The target was a RelE/ParE family toxin from a type II toxin-antitoxin system of Hyphomicrobiales, possibly a single domain of the full protein. Its binding site combined largely hydrophobic strands with an adjoining helix bearing several alanines, and charged side chains lined the margins.

Target sequence: MRRVLLTAAAQADIEEALDWYKERAPAVVPRFREALQVAVARIAENSKQFPILSHQTRRVLLRRFPYIVIFRETRDRAYIVAVFHASRDIRKFH

Starting sequence of the 85-residue minibinder: MPFEPFMSVEDFEEFIDDEENAKIYALSVARRVSKVSPEKGRQFEAYLESGKLSEFRTFAREYYRKNGGRENPLDFVEKFLKKAQ

Structure prediction before any mutation:
Amino acid sequence: MRRVLLTAAAQADIEEALDWYKERAPAVVPRFREALQVAVARIAENSKQFPILSHQTRRVLLRRFPYIVIFRETRDRAYIVAVFHASRDIRKFH
Amino acid sequence: MPFEPFMSVEDFEEFIDDEENAKIYALSVARRVSKVSPEKGRQFEAYLESGKLSEFRTFAREYYRKNGGRENPLDFVEKFLKKAQ
């Protein structure tokens, strides 16, 4: 099981998403946090199940939310580097 | 706060010492900066494409240590581009 770590950029992405829901649909905030926690757990348990995107990064689509978690795994770490809305142009992340 | 942790300074130093991690981190910073300032995002990406990844890695390590893992991507890029001139 890998230790999952978030970069400051990924944490800022999450905070922006949480703030957006807090202002518009606050009842959704706990469900969004739970979806993130589930994604982190799945990455920690079996990161290789997720498809490679580019630059040896992988992606996880959150359950029931249109957000993608981008991470890179190493032997004993998985680094979450971005969390963004799926409708954005993912090609800019290469 | 069950959602976890920012990288320690030691964690970040290990992270950024890997060239592929550094490239990915640079792309994520560029993406965030481009949302606020497309021009600065383009300048930053052009600088990285000119082969200056080593300079980015050194600056990022120092910036992260100085700021305790609290990053403002626009401030980071502005300082990086200024130093690179």

All structures and outcomes described here were computed predictions, not measurements.

In the starting model, the binder's N-terminal loop laid Phe3, Phe6 and Met7 against the target, with Met7 reaching target Leu5, Leu6, Thr7 and Tyr79. In and just after the binder's first helix, Asp11, Glu14 and Asp18 paired with target Arg3, Arg77 and Arg72, respectively. The second helix reversed this polarity, presenting Arg31, Arg32 and Lys35 to target Asp13 and Glu16. Each trial mutated the best design so far and was compared with it.

Trial 1, E14D, was predicted to impair binding severely. Binder Glu14 had formed a salt bridge with target Arg77, whereas the mutant could not be placed reliably on the target. Aspartate keeps the charge but is one methylene shorter, so reach may have mattered, although no dependable structure showed this. The mutation was dropped.

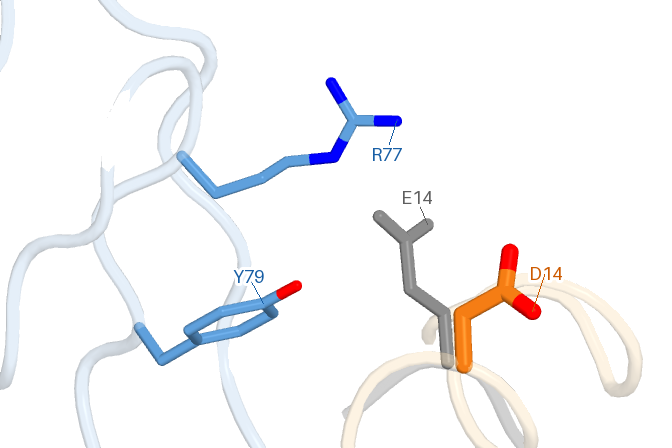
E14D laid onto the earlier pose near target Arg77 and Tyr79, with the old side chain gray, the new one orange and target residues blue. Only one of the repeated predictions is pictured each time, with dashes for its possible hydrogen bonds; only those that persist from model to model count as bonds in the text.

In trial 2, E20P + R32D was predicted to weaken binding and was discarded. Binder Arg32 had rested on target Ala9 and Ala12 while pairing with Asp13 and Glu16. The mutant adopted a different pose, with Asp32 against target His85 and paired with Arg88, perhaps because the acidic patch now repelled it. Binder position 20 made only glancing contact before and after, but proline can disturb a helix, so either mutation could have contributed.

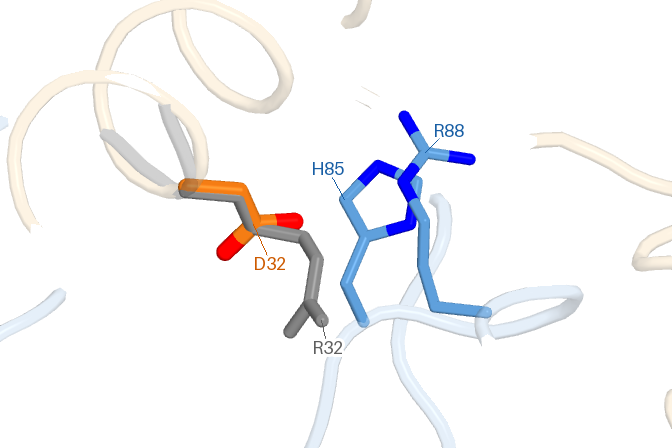
R32D near target His85 and Arg88, with the old binder laid onto the new pose.

Trial 3 introduced K35F, which left predicted binding about the same. The salt bridge from binder Lys35 to target Glu16 disappeared, and the phenylalanine merely brushed target Arg88. That bridge seemed dispensable, possibly because binder Arg32 also engaged Glu16. Lysine was retained.

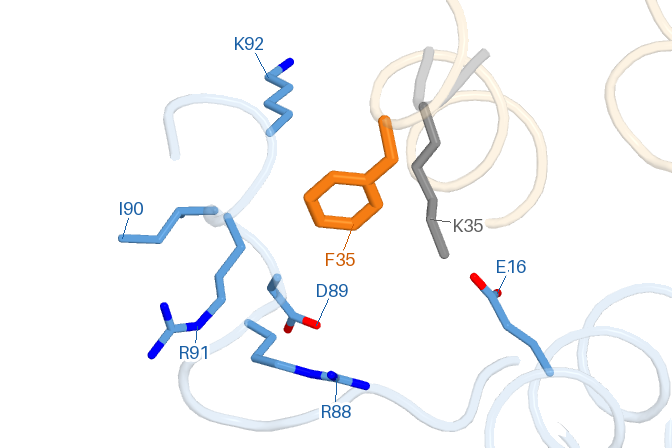
K35F with target Glu16 and the stretch from Arg88 to Lys92.

With Y25F + R32K, the design in trial 4 was far less likely to bind, by the model, and was set aside. Binder Tyr25 had lain against target Thr7 and Ala9, next to the patch held by binder Arg32. No credible bound arrangement remained. Both substitutions were conservative, yet one removed a hydroxyl and the other a guanidinium group well suited to bridging carboxylates. This trial could not separate their effects.

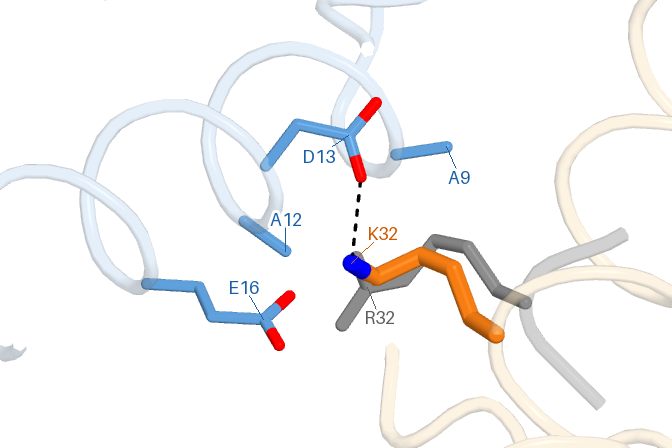
R32K with target Ala9, Ala12, Asp13 and Glu16.

Trial 5 tested Y25F alone, and it was predicted to weaken binding greatly. The pose was again uncertain, so losing the hydroxyl was sufficient without any change at binder Arg32. A polar interaction near target Thr7 was conceivable, but the starting contacts showed only packing and did not explain so large an effect. Tyrosine stayed.

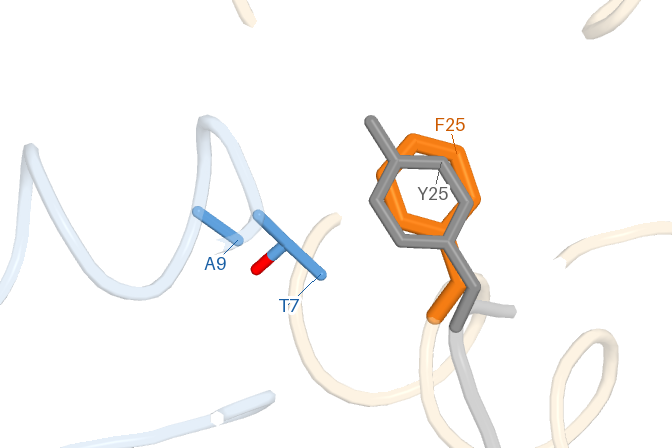
Y25F beside target Thr7 and Ala9.

E4G + M7L, in trial 6, was predicted to impair binding sharply and was not kept. Binder Glu4 had only grazed target Leu6, while binder Met7 had fitted against target Leu5, Leu6, Thr7 and Tyr79. The mutant had no well-defined position on the target. Glycine may have loosened the loop, or branched leucine may have fitted less well than flexible methionine.

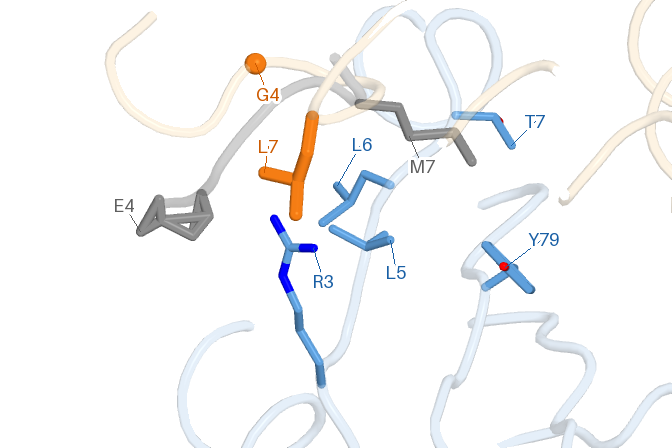
E4G + M7L laid onto the earlier pose, with target Arg3, Leu5, Leu6, Thr7 and Tyr79.

In trial 7, F6G made the design much less likely to bind, by the model, and was rejected. It removed the binder ring that had leaned on target Gln11, and no trustworthy complex emerged. Because glycine also frees the backbone, the cost could have come from loop flexibility as well as lost packing.

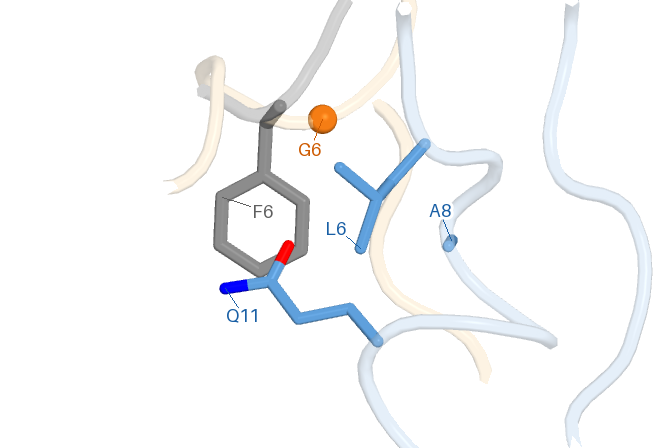
F6G with target Leu6, Ala8 and Gln11.

Trial 8 combined E14R + Y25L and was predicted to weaken binding drastically. Arginine put a positive charge where binder Glu14 had paired with target Arg77, and leucine replaced the aromatic ring over target Thr7 and Ala9. Both positions had already proved sensitive, but with the pose unresolved, neither mutation could be singled out. Neither was kept.

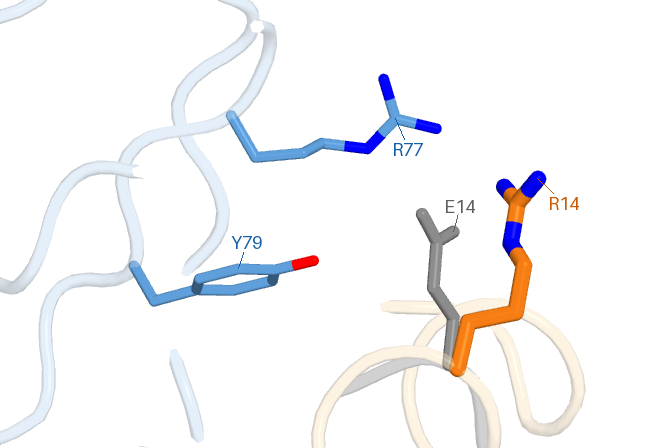
E14R laid onto the earlier pose beside target Arg77 and Tyr79.

For P2D + F6G, trial 9, the prediction was a large loss of binding. Binder Pro2 had made no lasting contact with the target, and replacing it did not offset removal of the Phe6 ring from target Gln11. As with F6G alone, the binder could not be located with confidence. The starting sequence remained the best design so far.

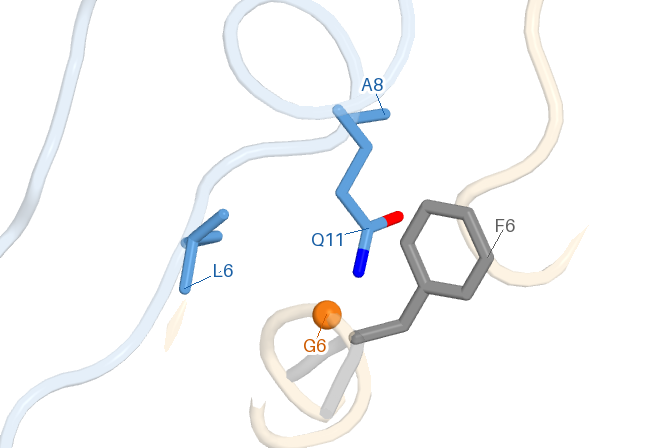
The F6G mutation of this pair, near target Leu6, Ala8 and Gln11.

Trial 10, P5L, was predicted to improve binding. Binder Pro5 had only skimmed the target's first strand. Leucine packed against target Val4, Leu6 and Val40 and formed a main-chain hydrogen bond with Leu6. Unlike proline, leucine has a backbone NH and readily adopts an extended conformation, which probably suited pairing along a strand. Binder Phe3 gave up its contacts with target Leu6, Ile14 and Val40, suggesting that the loop had exchanged one anchor for another. P5L was carried forward.

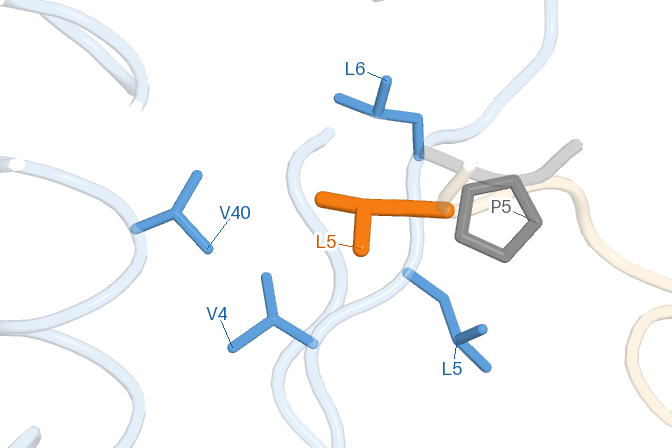
P5L with target Val4, Leu5, Leu6 and Val40.

In trial 11, I24L + S28A was predicted to strengthen binding, and both mutations were adopted. Binder Ile24 had contacted target His55, Thr57, Arg72 and Val81; leucine kept Arg72 and Val81 and added Phe93. At binder position 28, serine's hydrogen bond to the target Val81 backbone gave way to alanine packing on Val81 and Phe93. A more hydrophobic helix face plausibly suited this patch, though neither mutation was tested alone. Meanwhile, target Arg77 switched from binder Glu14 to Asp11, and Glu14 no longer sat near the like charge of target Asp76.

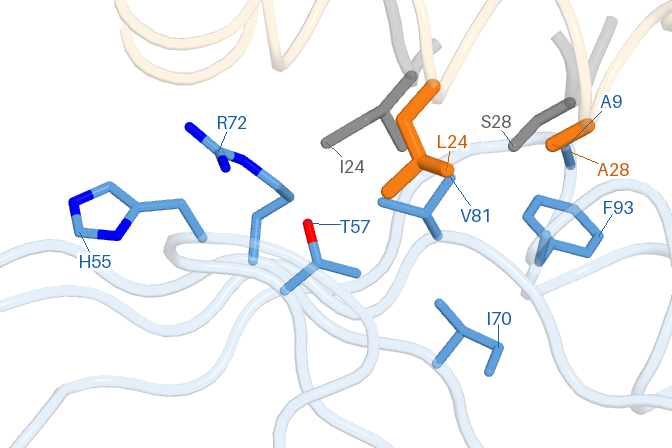
I24L + S28A among target residues including His55, Thr57, Arg72, Val81 and Phe93.

M1L + L24M, in trial 12, made no appreciable difference to predicted binding and was not retained. Either residue at binder position 1 lay against target Leu6 and Ile14. Binder Met24 held target Arg72 and Phe93 but lost Val81, while binder Glu14 regained target Arg77. These exchanges between similarly sized hydrophobic residues appeared to be tolerated together.

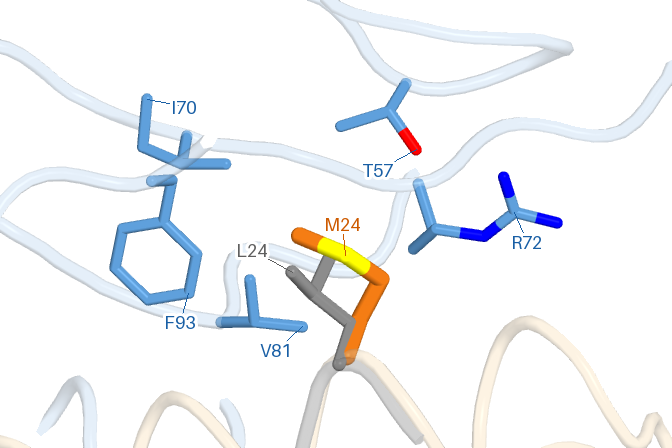
L24M with target Thr57, Ile70, Arg72, Val81 and Phe93.

Trial 13 introduced D11S + E71M, which was predicted to impair binding. Binder Asp11 had paired with target Arg3 and Arg77 and touched Leu5, whereas serine offered only a hydrogen bond to Arg77. Binder Met71 contacted target Ala8, as glutamate had. Lost charge pairing was the likelier cause, though it was not isolated. New contacts from binder Phe3 to target Val40 and binder Arg31 to target Phe93 did not compensate, and the pair was dropped.

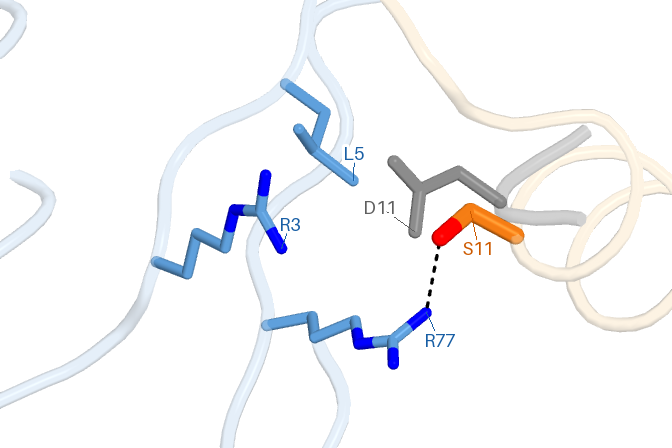
D11S with target Arg3, Leu5 and Arg77.

With M7E, the design in trial 14 was far less likely to bind, by the model. Glutamate maintained none of methionine's contacts with target Leu5, Leu6, Thr7 and Tyr79, presumably because burying a charge there was costly. The disturbance spread along the loop: binder Leu5 lost its main-chain hydrogen bond and its packing on target Val4 and Val40, while binder Phe3 returned to its original partners. Methionine was kept.

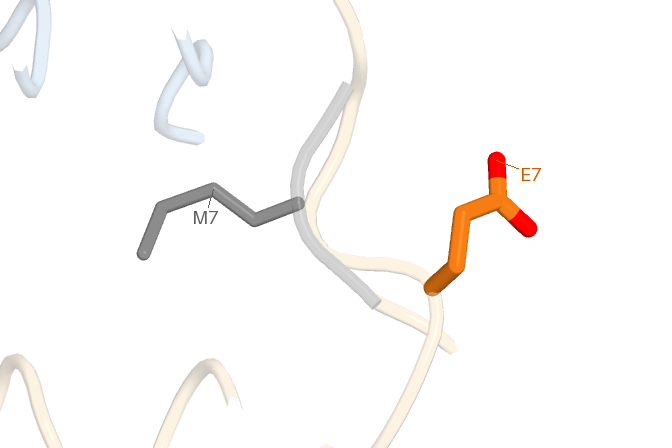
M7E with the old binder laid onto the new pose and no target residue near enough to be drawn.

Trial 15 repeated F6G, and this time predicted binding was essentially unchanged. Packing on target Gln11 dwindled to a light touch, while binder Phe3 gained target Ile14 and binder Glu14 paired with target Arg77. The contrast with trial 7 suggested that the intervening mutations, perhaps the adjacent P5L in particular, had made the ring dispensable. With no gain, F6G was not adopted.

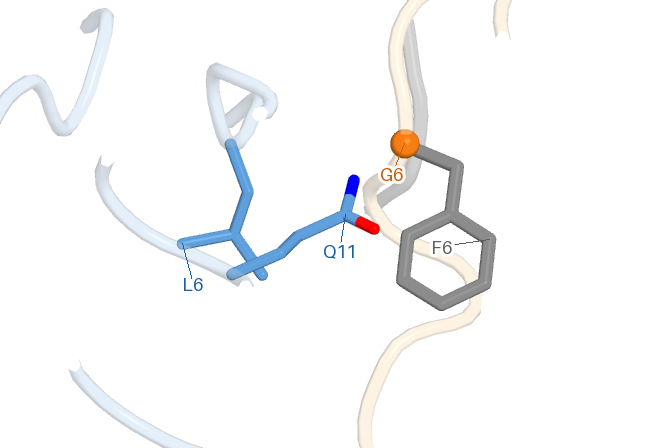
F6G beside target Leu6 and Gln11.

In trial 16, Y25D + E71D was predicted to be roughly neutral and was left behind. Binder Asp25 scarcely reached target Thr7, where tyrosine had packed, and binder Asp71 still met target Ala8. Binder Glu14 replaced Asp11 at target Arg77, and binder Glu20 gained contact with target Arg72. Given the earlier cost of Y25F, this tolerance suggested that the interface now depended less on Tyr25, although compensation by E71D could not be excluded.

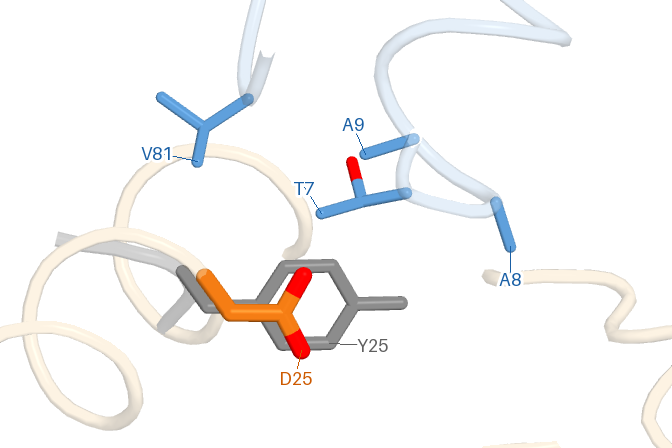
Y25D with target Thr7, Ala8, Ala9 and Val81.

E71L, in trial 17, made the design more likely to bind, by the model, and was carried forward. Glutamate in this binder loop had touched target Ala8, and leucine covered both Ala8 and Ala9. Alanine methyl groups offer nothing to a carboxylate, so a nonpolar partner probably suited them better. The gain came even though binder Lys35 now lay near the like charge of target Arg88.

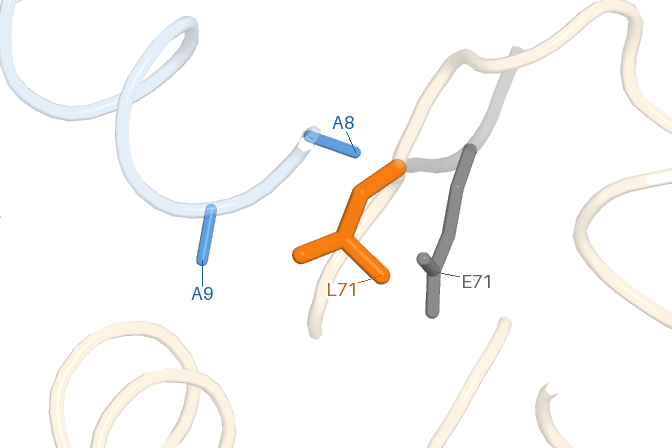
E71L beside target Ala8 and Ala9.

Trial 18, M7L alone, was predicted to weaken binding greatly and was rejected. Leucine touched the same target residues as methionine, namely Leu5, Leu6, Thr7 and Tyr79. Binder Leu5 lost target Val40, and binder Lys35 was no longer close to target Arg88. These small shifts did not account for the size of the loss. Together with M7E, the result suggested a need for methionine's unbranched shape as well as its hydrophobicity.

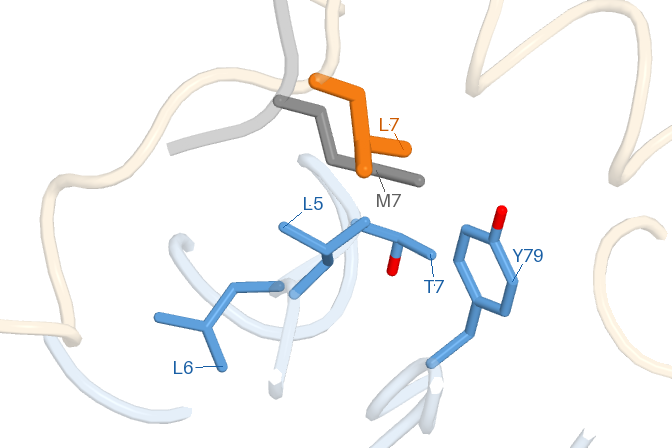
M7L with target Leu5, Leu6, Thr7 and Tyr79.

The best design overall was that of trial 17, carrying P5L + I24L + S28A + E71L. Its interface was modelled with confidence, and it was predicted to bind far better than the starting design.

Final sequence: MPFELFMSVEDFEEFIDDEENAKLYALAVARRVSKVSPEKGRQFEAYLESGKLSEFRTFAREYYRKNGGRLNPLDFVEKFLKKAQ

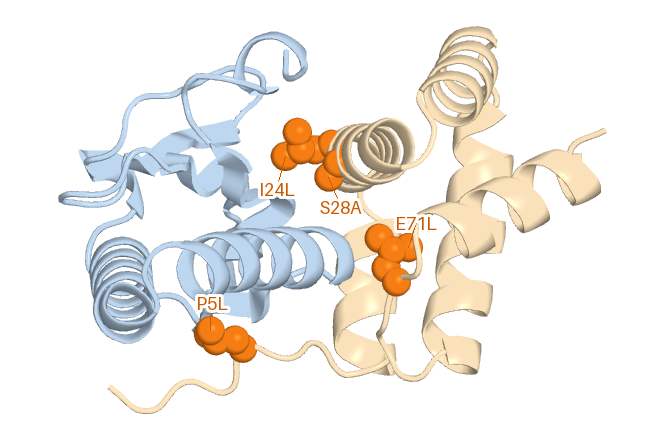
The whole final complex, with the target pale blue, the binder pale orange and the side chains that differ from the start as orange spheres.

The predictions favored a binder that combined hydrophobic packing with backbone pairing along the target's first strand. This meant leucine at binder position 5, hydrogen-bonded to target Leu6, and methionine at position 7. They also favored leucine and alanine together at binder positions 24 and 28, over target Val81 and Phe93, and leucine at position 71, over target Ala8 and Ala9. The binder's Phe15 and Tyr25 completed the packing around target Thr7. At the margins, the favored design matched charges, with binder Asp11 and Asp18 facing target Arg3 and Arg72, and binder Arg31 and Arg32 facing target Asp13, Glu16 and Asp89.

The clearest changes to avoid were a negative charge or a branched leucine at binder position 7. Removing the charge at position 11 or reversing it at position 32 was also disfavored, though only in paired mutations, whereas Lys35 was replaceable. Binder Phe6, Glu14 and Tyr25 were all sensitive in the starting design, but changes at positions 6 and 25 were tolerated once the modelled interface had gained support elsewhere.